A single tryptophan marks the binding site examined here on a Uma2 family endonuclease from Streptomyces. It lies in a helix, near a loop rich in aspartate. The binder is a 66-residue miniprotein with three helices. All structures and binding outcomes below are computational predictions, and none has been measured.

Target sequence: MSPTPRGKHVGTIRRLRRQLESRLPSGTAAYEVTSVGMPDDPDDYATPDLVLLPDEWDEGDAWLADPADAVLAGEAISQSEKARDIGQKDGWYAVAGVAALLVIDPRHGTWAPYARPESGSYQERSGGKFGEDVPLPEPPALVVATDSFPRYGTGAVG

Starting binder sequence: QNLFFNSSGDFKKFMKRVYRVMKKLAEKLGKSEEEVKEIFKKFLEMLPDLKTNEEAYKEAEKLLKQ

Predicted structure:
């Protein structure tokens, strides 16, 4: 049984999704609780907090999305998650060939888009702080505002 | 590599991921599938000395480029 996410974690994803859905290019939609498979291994999959896929995906019967169709995966770091766990996740998405990964860290109030997956890692990495706009990699080349994203308590981390 | 294993099946999944990385690079380098299989066997001998998935992918790439 997977751990139940905290309110601020799901709230971060809700805010991200709301900004994307009205502005995504035609033919692209945002999905939550949607699994992406590793090519050629249906037993190896990840369920990102958010993924951008073609509209047509939700009209089929598949339970695993093709990572080649995934324009962007979004991951919000939970309060207890360690940095090494994120390094494992970004490697998974890079090997699968998901074009871009956005990591949002409510613990530190930071964000990081990754792009150009090659050989188990993303070759383009940048970052910033909540309050600054996130320039998503192309596609979709959208800008995400982070001023409303919640922060986990700083005293609670220590 | 045990940092990623939740069950006995996770090791097999990770090995398939490494093999996928090797196959993709081998296509760029013009190496045959048989060459990839032989290099993968060498990679398996080194695996106990590797501490992260990223190290594993990098080592596999290094072996292919030799």
């Amino acid at each position: 049984m997977s751990p139940t996410p905290r309110g601020k974690h799901v709230g971060t994803i809700r805010r991200l999704r709301r900004q994307l859905e009205s502005r995504l290019p035609s033919g692209t939609a945002a999905y939550e609780v949607t699994s992406v498979g590793m090519p050629d291994d249906p037993d190896d999959y990840a369920t990102p907090d958010l993924v951008l896929l073609p509209d047509e995906w939700d009209e089929g019967d598949a339970w695993l999305a093709d990572p080649a169709d995934a324009v962007l995966a979004g991951e919000a770091i939970s309060q207890s998650e360690k940095a090494r766990d994120i390094g494992q996740k970004d490697g998974w998405y890079a090997v699968a060939g998901v074009a871009a990964l956005l990591v949002i860290d409510p613990r530190h109030g930071t964000w990081a888009p990754y792009a150009r997956p090659e050989s188990g890692s993303y070759q383009e990495r940048s970052g910033g702080k909540f309050g600054e706009d996130v320039p998503l990699p192309e596609p979709p080349a959208l800008v995400v505002a982070t001023d409303s994203f919640p922060r986990y308590g700083t005293g609670a981390v220590g | 590599q045990n940092l990623f294993f939740n069950s006995s099946g996770d090791f097999k999944k990770f090995m398939k991921r490494v093999y996928r990385v090797m196959k993709k690079l081998a296509e760029k380098l013009g190496k045959s599938e048989e060459e990839v299989k032989e290099i993968f066997k060498k990679f398996l001998e080194m695996l106990p000395d590797l501490k992260t998935n990223e190290e594993a992918y990098k080592e596999a790439e290094k072996l292919l480029k030799q």

The binder's first helix sets K13, K16 and R17 against the target's acidic loop at D41, D43 and D44, while its R20 and V21 reach the target's V95. From the third helix, Y57 meets the target's V95 and G120, and E61 meets S119. Each step mutates the running best, initially this design, and is compared with it.

The first step changes K to R at position 13, and predicted affinity decreases. The binder's K13 lies against the target's D43 and D44 and hydrogen bonds to the D43 backbone. With arginine, the binder cannot be placed reliably. Since the charge is unchanged, the loop may suit lysine's compact amino group better than a broad guanidinium. The starting design stays.

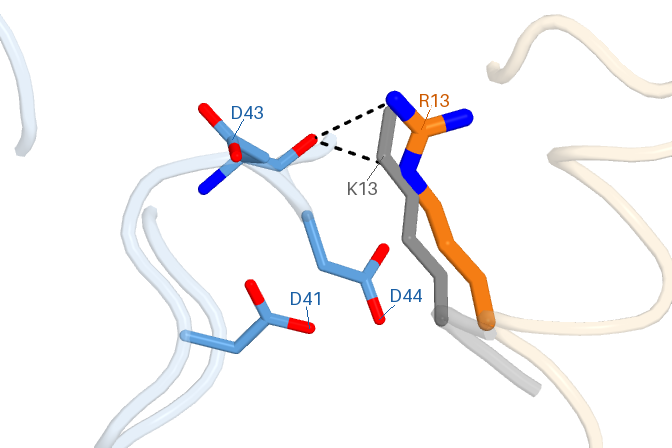
K to R at position 13 near the target's D41, D43 and D44, with the old side chain gray, the new one orange and target residues blue. Dashes in these pictures mark polar contacts in a single prediction; some don't hold up in repeat predictions, and the text doesn't count them.

The next step combines L to F at position 3, R to K at 17 and R to N at 20. Predicted affinity decreases sharply, and the mutations are dropped. The binder's L3 only grazes the target's Q88, but R17 forms a salt bridge with D44 and touches M38 and V95, while R20 touches P39 and hydrogen bonds to the V95 backbone. Shorter side chains may fail to span these gaps, although the variant's position is too uncertain to tell.

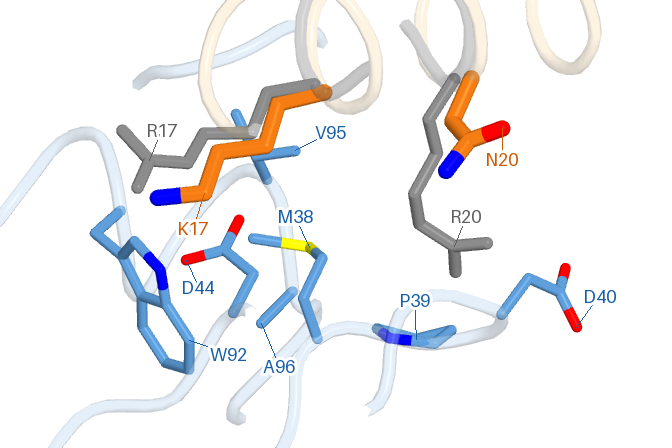
R to K at 17 and R to N at 20, overlaid on the earlier pose near the target's M38, P39, D44 and V95.

With N to E at position 53, predicted affinity increases. The asparagine, in the third helix, has no consistent partner, whereas glutamate rests against the target's Q88. The binder's R20 also gains contact with V95. Glutamate's extra length plausibly brings the target helix within reach, and this variant becomes the running best.

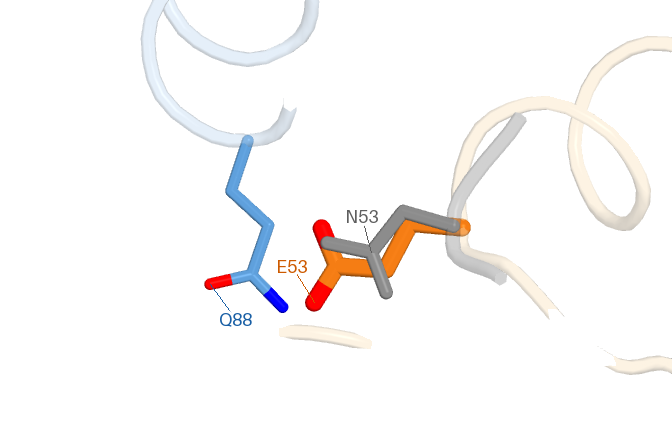
N to E at position 53 beside the target's Q88.

Mutating K to F at position 13, R to Q at 17, R to Y at 20 and E to M at 61 brings a large decrease in predicted affinity. No dependable pose remains. The mutations remove positive charges facing the acidic loop, including R17, which now also touches the target's W92, and replace the glutamate that hydrogen bonds to S119. Their effects cannot be separated, and none is kept.

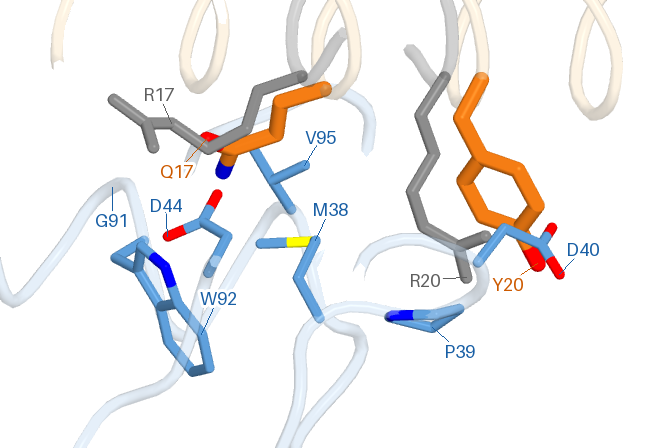
R to Y at 20 and R to Q at 17, overlaid on the earlier pose near the target's P39, D44, W92 and V95.

For F to M at position 11, predicted affinity decreases. Neither side chain at this first-helix position holds a contact with the target, and the binder's R20 even gains a salt bridge to D40. The contacts therefore do not explain the result, though the ring may support the binder's own fold. F11 is retained.

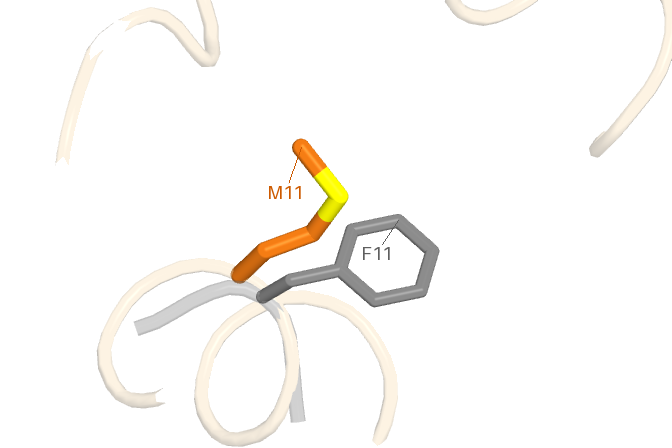
F to M at position 11, with no target residue close enough to show.

The following step changes R to Y at position 20, K to Q at 58, E to V at 61 and K to R at 65. Predicted affinity increases, and all are carried forward. Y20 gives up arginine's contacts with the target's V95 and lies against P39 and D40, while the binder's K23 gains a salt bridge to D40. V61 loses the hydrogen bond to S119 and only brushes it; positions 58 and 65 have no steady partners. An aromatic ring suits a proline surface, but no single mutation can be credited. Tyrosine's presence here suggests that the earlier variant containing it suffered from its other changes.

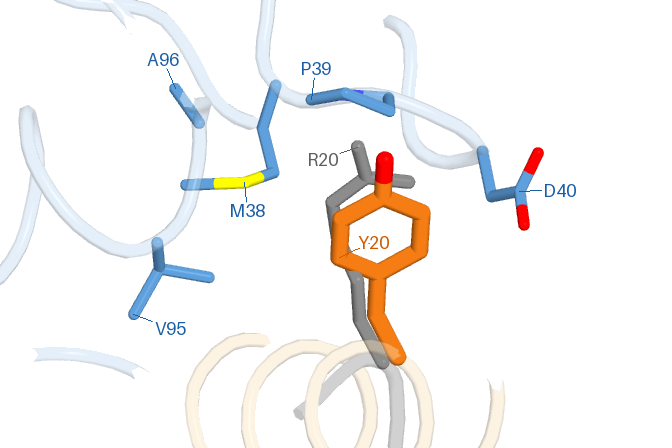
R to Y at position 20 among the target's M38, P39, D40 and V95.

After R to N at position 17, E to D at 53 and Y to Q at 57, predicted affinity decreases steeply. The binder's placement becomes uncertain. Asparagine is neutral and probably too short to link the target's D44 and W92 as R17 does. Aspartate shortens a side chain that at this stage only just reaches Q88, and glutamine removes the ring covering V95 and G120. The running best is unchanged.

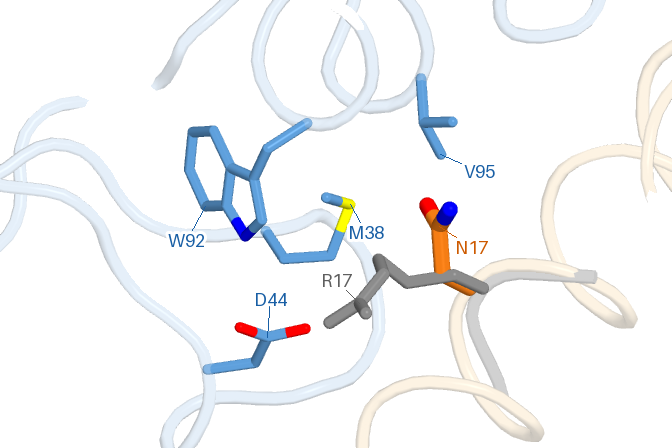
R to N at position 17, overlaid on the earlier pose near the target's M38, D44, W92 and V95.

Another step introduces K to S at position 13, V to Y at 21, L to A at 29 and M to K at 46. The decrease in predicted affinity is large, and the set is discarded. The model offers no trustworthy pose. Serine may not reach the target's D43, and tyrosine may crowd the space V21 occupies between V95 and S119. The binder's L29 and M46 have no regular target contacts, so their replacement could act through the fold.

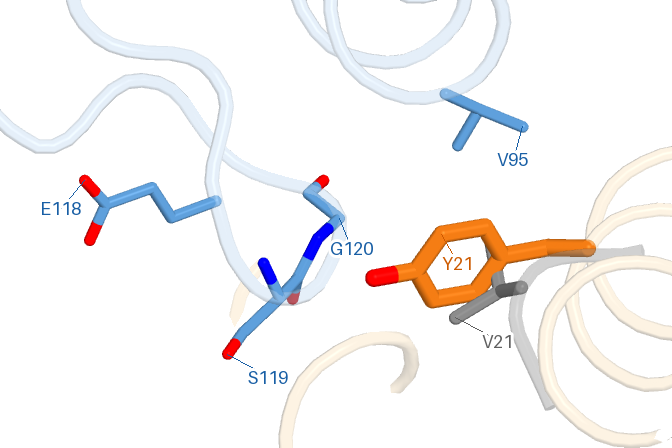
V to Y at position 21 near the target's V95, S119 and G120.

When F to N at position 4, K to V at 41 and D to Y at 49 are made together, predicted affinity increases. None of these binder positions, in the opening loop and second helix, engages the target steadily before or after. Elsewhere, Y57 gains contact with the target's G91, and Q58 hydrogen bonds to the S119 backbone. The effect appears indirect, perhaps a reseating of the third helix. The variant is the new running best.

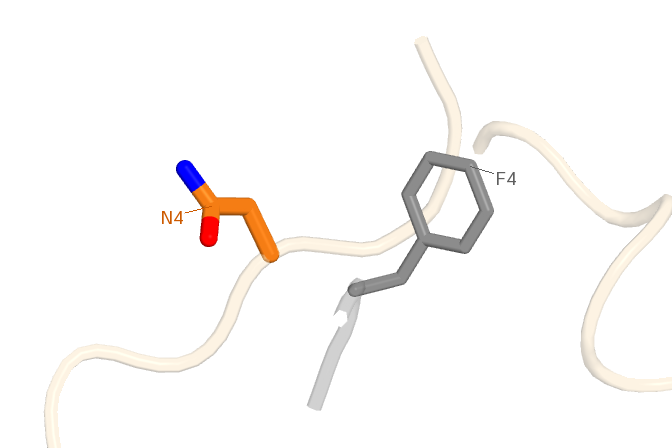
F to N at position 4, with no target residue within close range.

K to I at position 12 leaves predicted affinity essentially unchanged. Although next to K13 in the first helix, neither side chain maintains a target contact, which may explain why this charge is dispensable. The running best keeps its lysine.

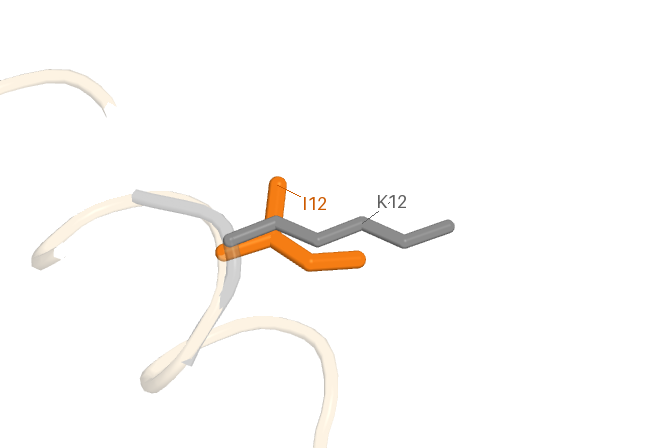
K to I at position 12, with no nearby target residue to display.

The next mutations are D to E at position 10, E to P at 54 and E to V at 59. Predicted affinity increases, and they are adopted. The binder's E54 forms a salt bridge with the target's R125, whereas proline merely skims G87 and Q88. Y57 also loses its contact with G120, and positions 10 and 59 stay out of the interface. These contacts do not account for the gain. Proline may stabilize the start of the third helix, but that is untested.

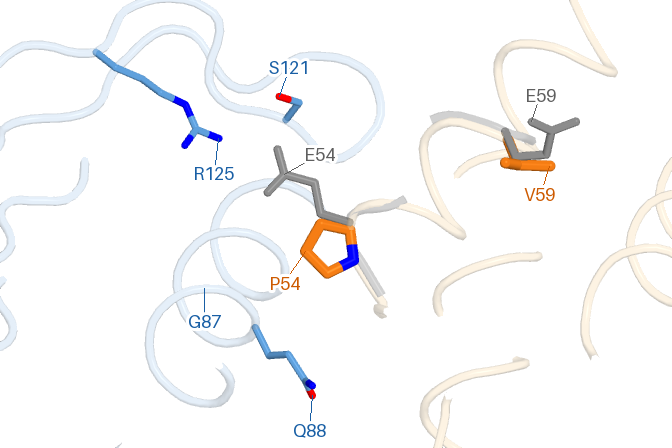
E to P at 54 and E to V at 59, with the target's G87, Q88, S121 and R125.

With R to K at position 17, K to H at 51 and Y to V at 57, predicted affinity decreases greatly. The pose is unresolved, and the mutations are set aside. Lysine preserves the charge of R17 but may not reproduce its fit against the target's M38, D44 and W92. Valine offers much less surface than Y57 for covering G91 and V95. The binder's K51, in a loop, hydrogen bonds to R84 through its backbone, so the role of its side chain is less clear.

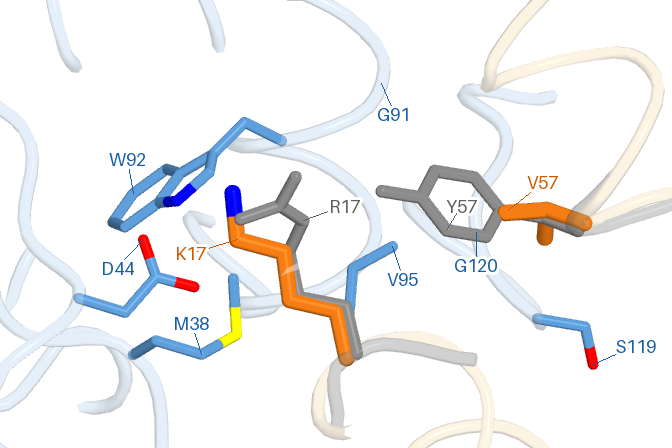
R to K at 17 and Y to V at 57, overlaid on the earlier pose near the target's D44, G91, W92 and V95.

Combining Y to R at position 20, K to R at 51 and E to A at 53 decreases predicted affinity. R20 recovers its contacts with the target's V95 but does not keep tyrosine's contact with D40. R51 loses the hydrogen bond to R84, while A53 still touches Q88. New contacts from the binder's R17 to V95 and Y57 to G120 evidently do not compensate. The result is consistent with a preference for Y20, without isolating it, and the running best stands.

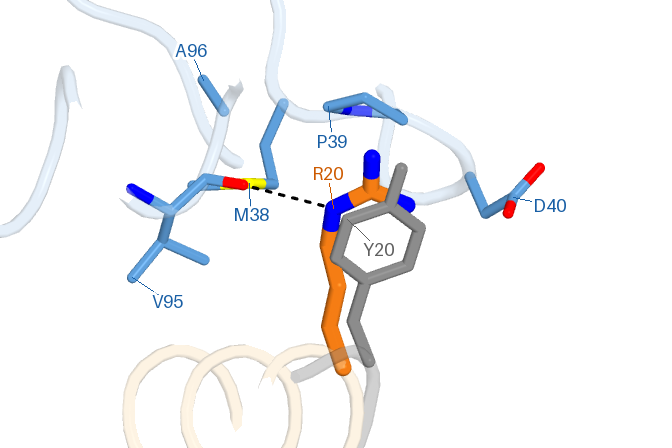
Y to R at position 20 near the target's P39, D40 and V95.

R to L at position 17, K to V at 23 and V to I at 61 together produce a large decrease in predicted affinity. No reliable arrangement emerges. Leucine and valine cannot form the salt bridges that R17 and K23 make with the target's D44 and D40, a likelier cause than the added methyl group at 61, at the fringe near S119. Nothing is carried forward.

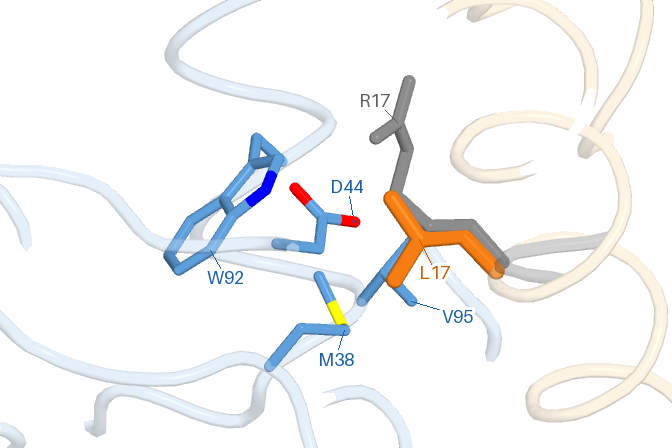
R to L at position 17, overlaid on the earlier pose beside the target's M38, D44, W92 and V95.

A further step joins R to L at position 17 with K to Y at 51 and V to N at 61. Predicted affinity again decreases sharply, and the variant is rejected. The binder's K23 is intact this time, yet the pose is still uncertain. Changes near the target's R84 and S119 may contribute, but the shared leucine suggests that hydrophobic contact with M38 and W92 cannot replace pairing with D44.

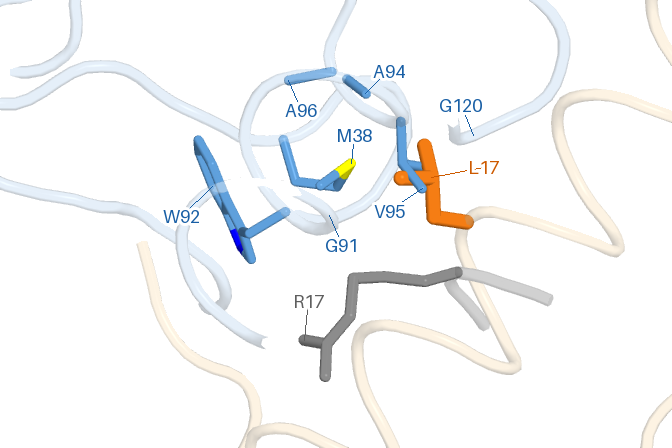
R to L at position 17, overlaid on the earlier pose near the target's M38, G91, W92 and V95.

On changing Q to R at position 1, K to Q at 16 and L to M at 25, predicted affinity decreases. The binder's K16 forms a salt bridge with the target's D41, which neutral glutamine only grazes. Position 1 loses a faint contact with R84, and position 25 remains marginal at S119. The lost charge pair is the likeliest cause, despite added contacts from Y20 to V95 and Y57 to G120. These mutations are not retained.

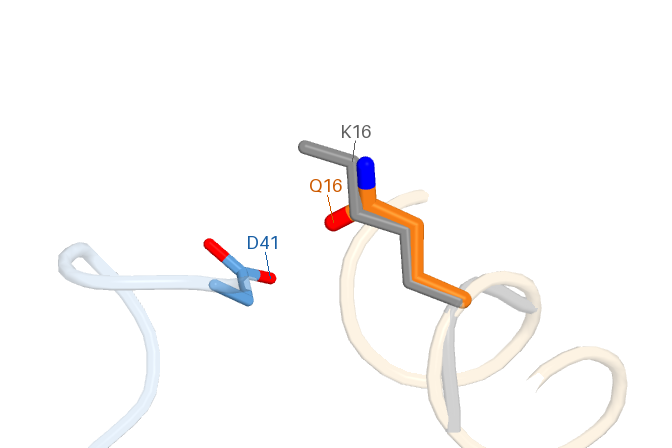
K to Q at position 16 beside the target's D41.

The best design overall is the one completed by the mutations at positions 10, 54 and 59. It also carries N4, Y20, V41, Y49, E53, Q58, V61 and R65. Its predicted affinity is far higher than that of the starting design, and its interface is modelled with confidence.

Final binder sequence: QNLNFNSSGEFKKFMKRVYYVMKKLAEKLGKSEEEVKEIFVKFLEMLPYLKTEPEAYQVAVKLLRQ

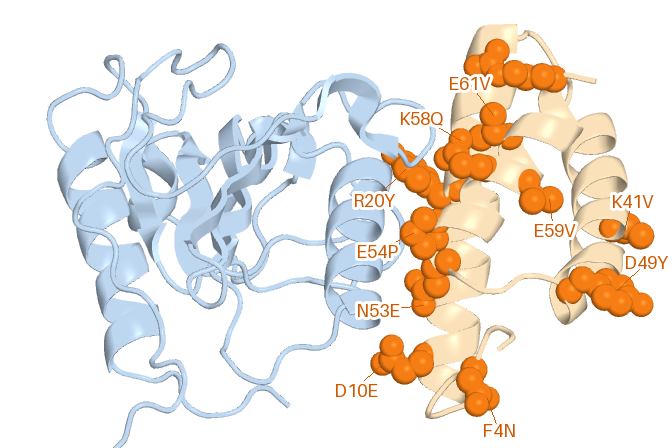
The final complex, with the target pale blue, the binder pale orange and side chains that differ from the start as orange spheres.

The predictions favor a binder whose first helix lines the target's acidic loop with positive side chains: K13 at D43 and D44, K16 at D41, R17 at D44 and K23 at D40. Shape appears to matter alongside charge. Lysine outperforms arginine at 13, and every variant lacking R17, which also lies against M38 and W92, has much lower predicted affinity, although that position never changes alone.

Around these charges, the favored design places an aromatic Y20 on the target's P39, a compact V21 between V95 and S119, and an aromatic Y57 over G91 and V95. At the edges, the binder's E53 reaches Q88, Q58 hydrogen bonds to the S119 backbone, and the K51 backbone meets R84. Apart from K13 and E53, these preferences rest on grouped mutations and modelled contacts. The predictions argue against neutralizing the charges that face the acidic loop, adding bulk at 21, shrinking Y57, or assuming that a residue outside the interface, such as F11, can be replaced freely.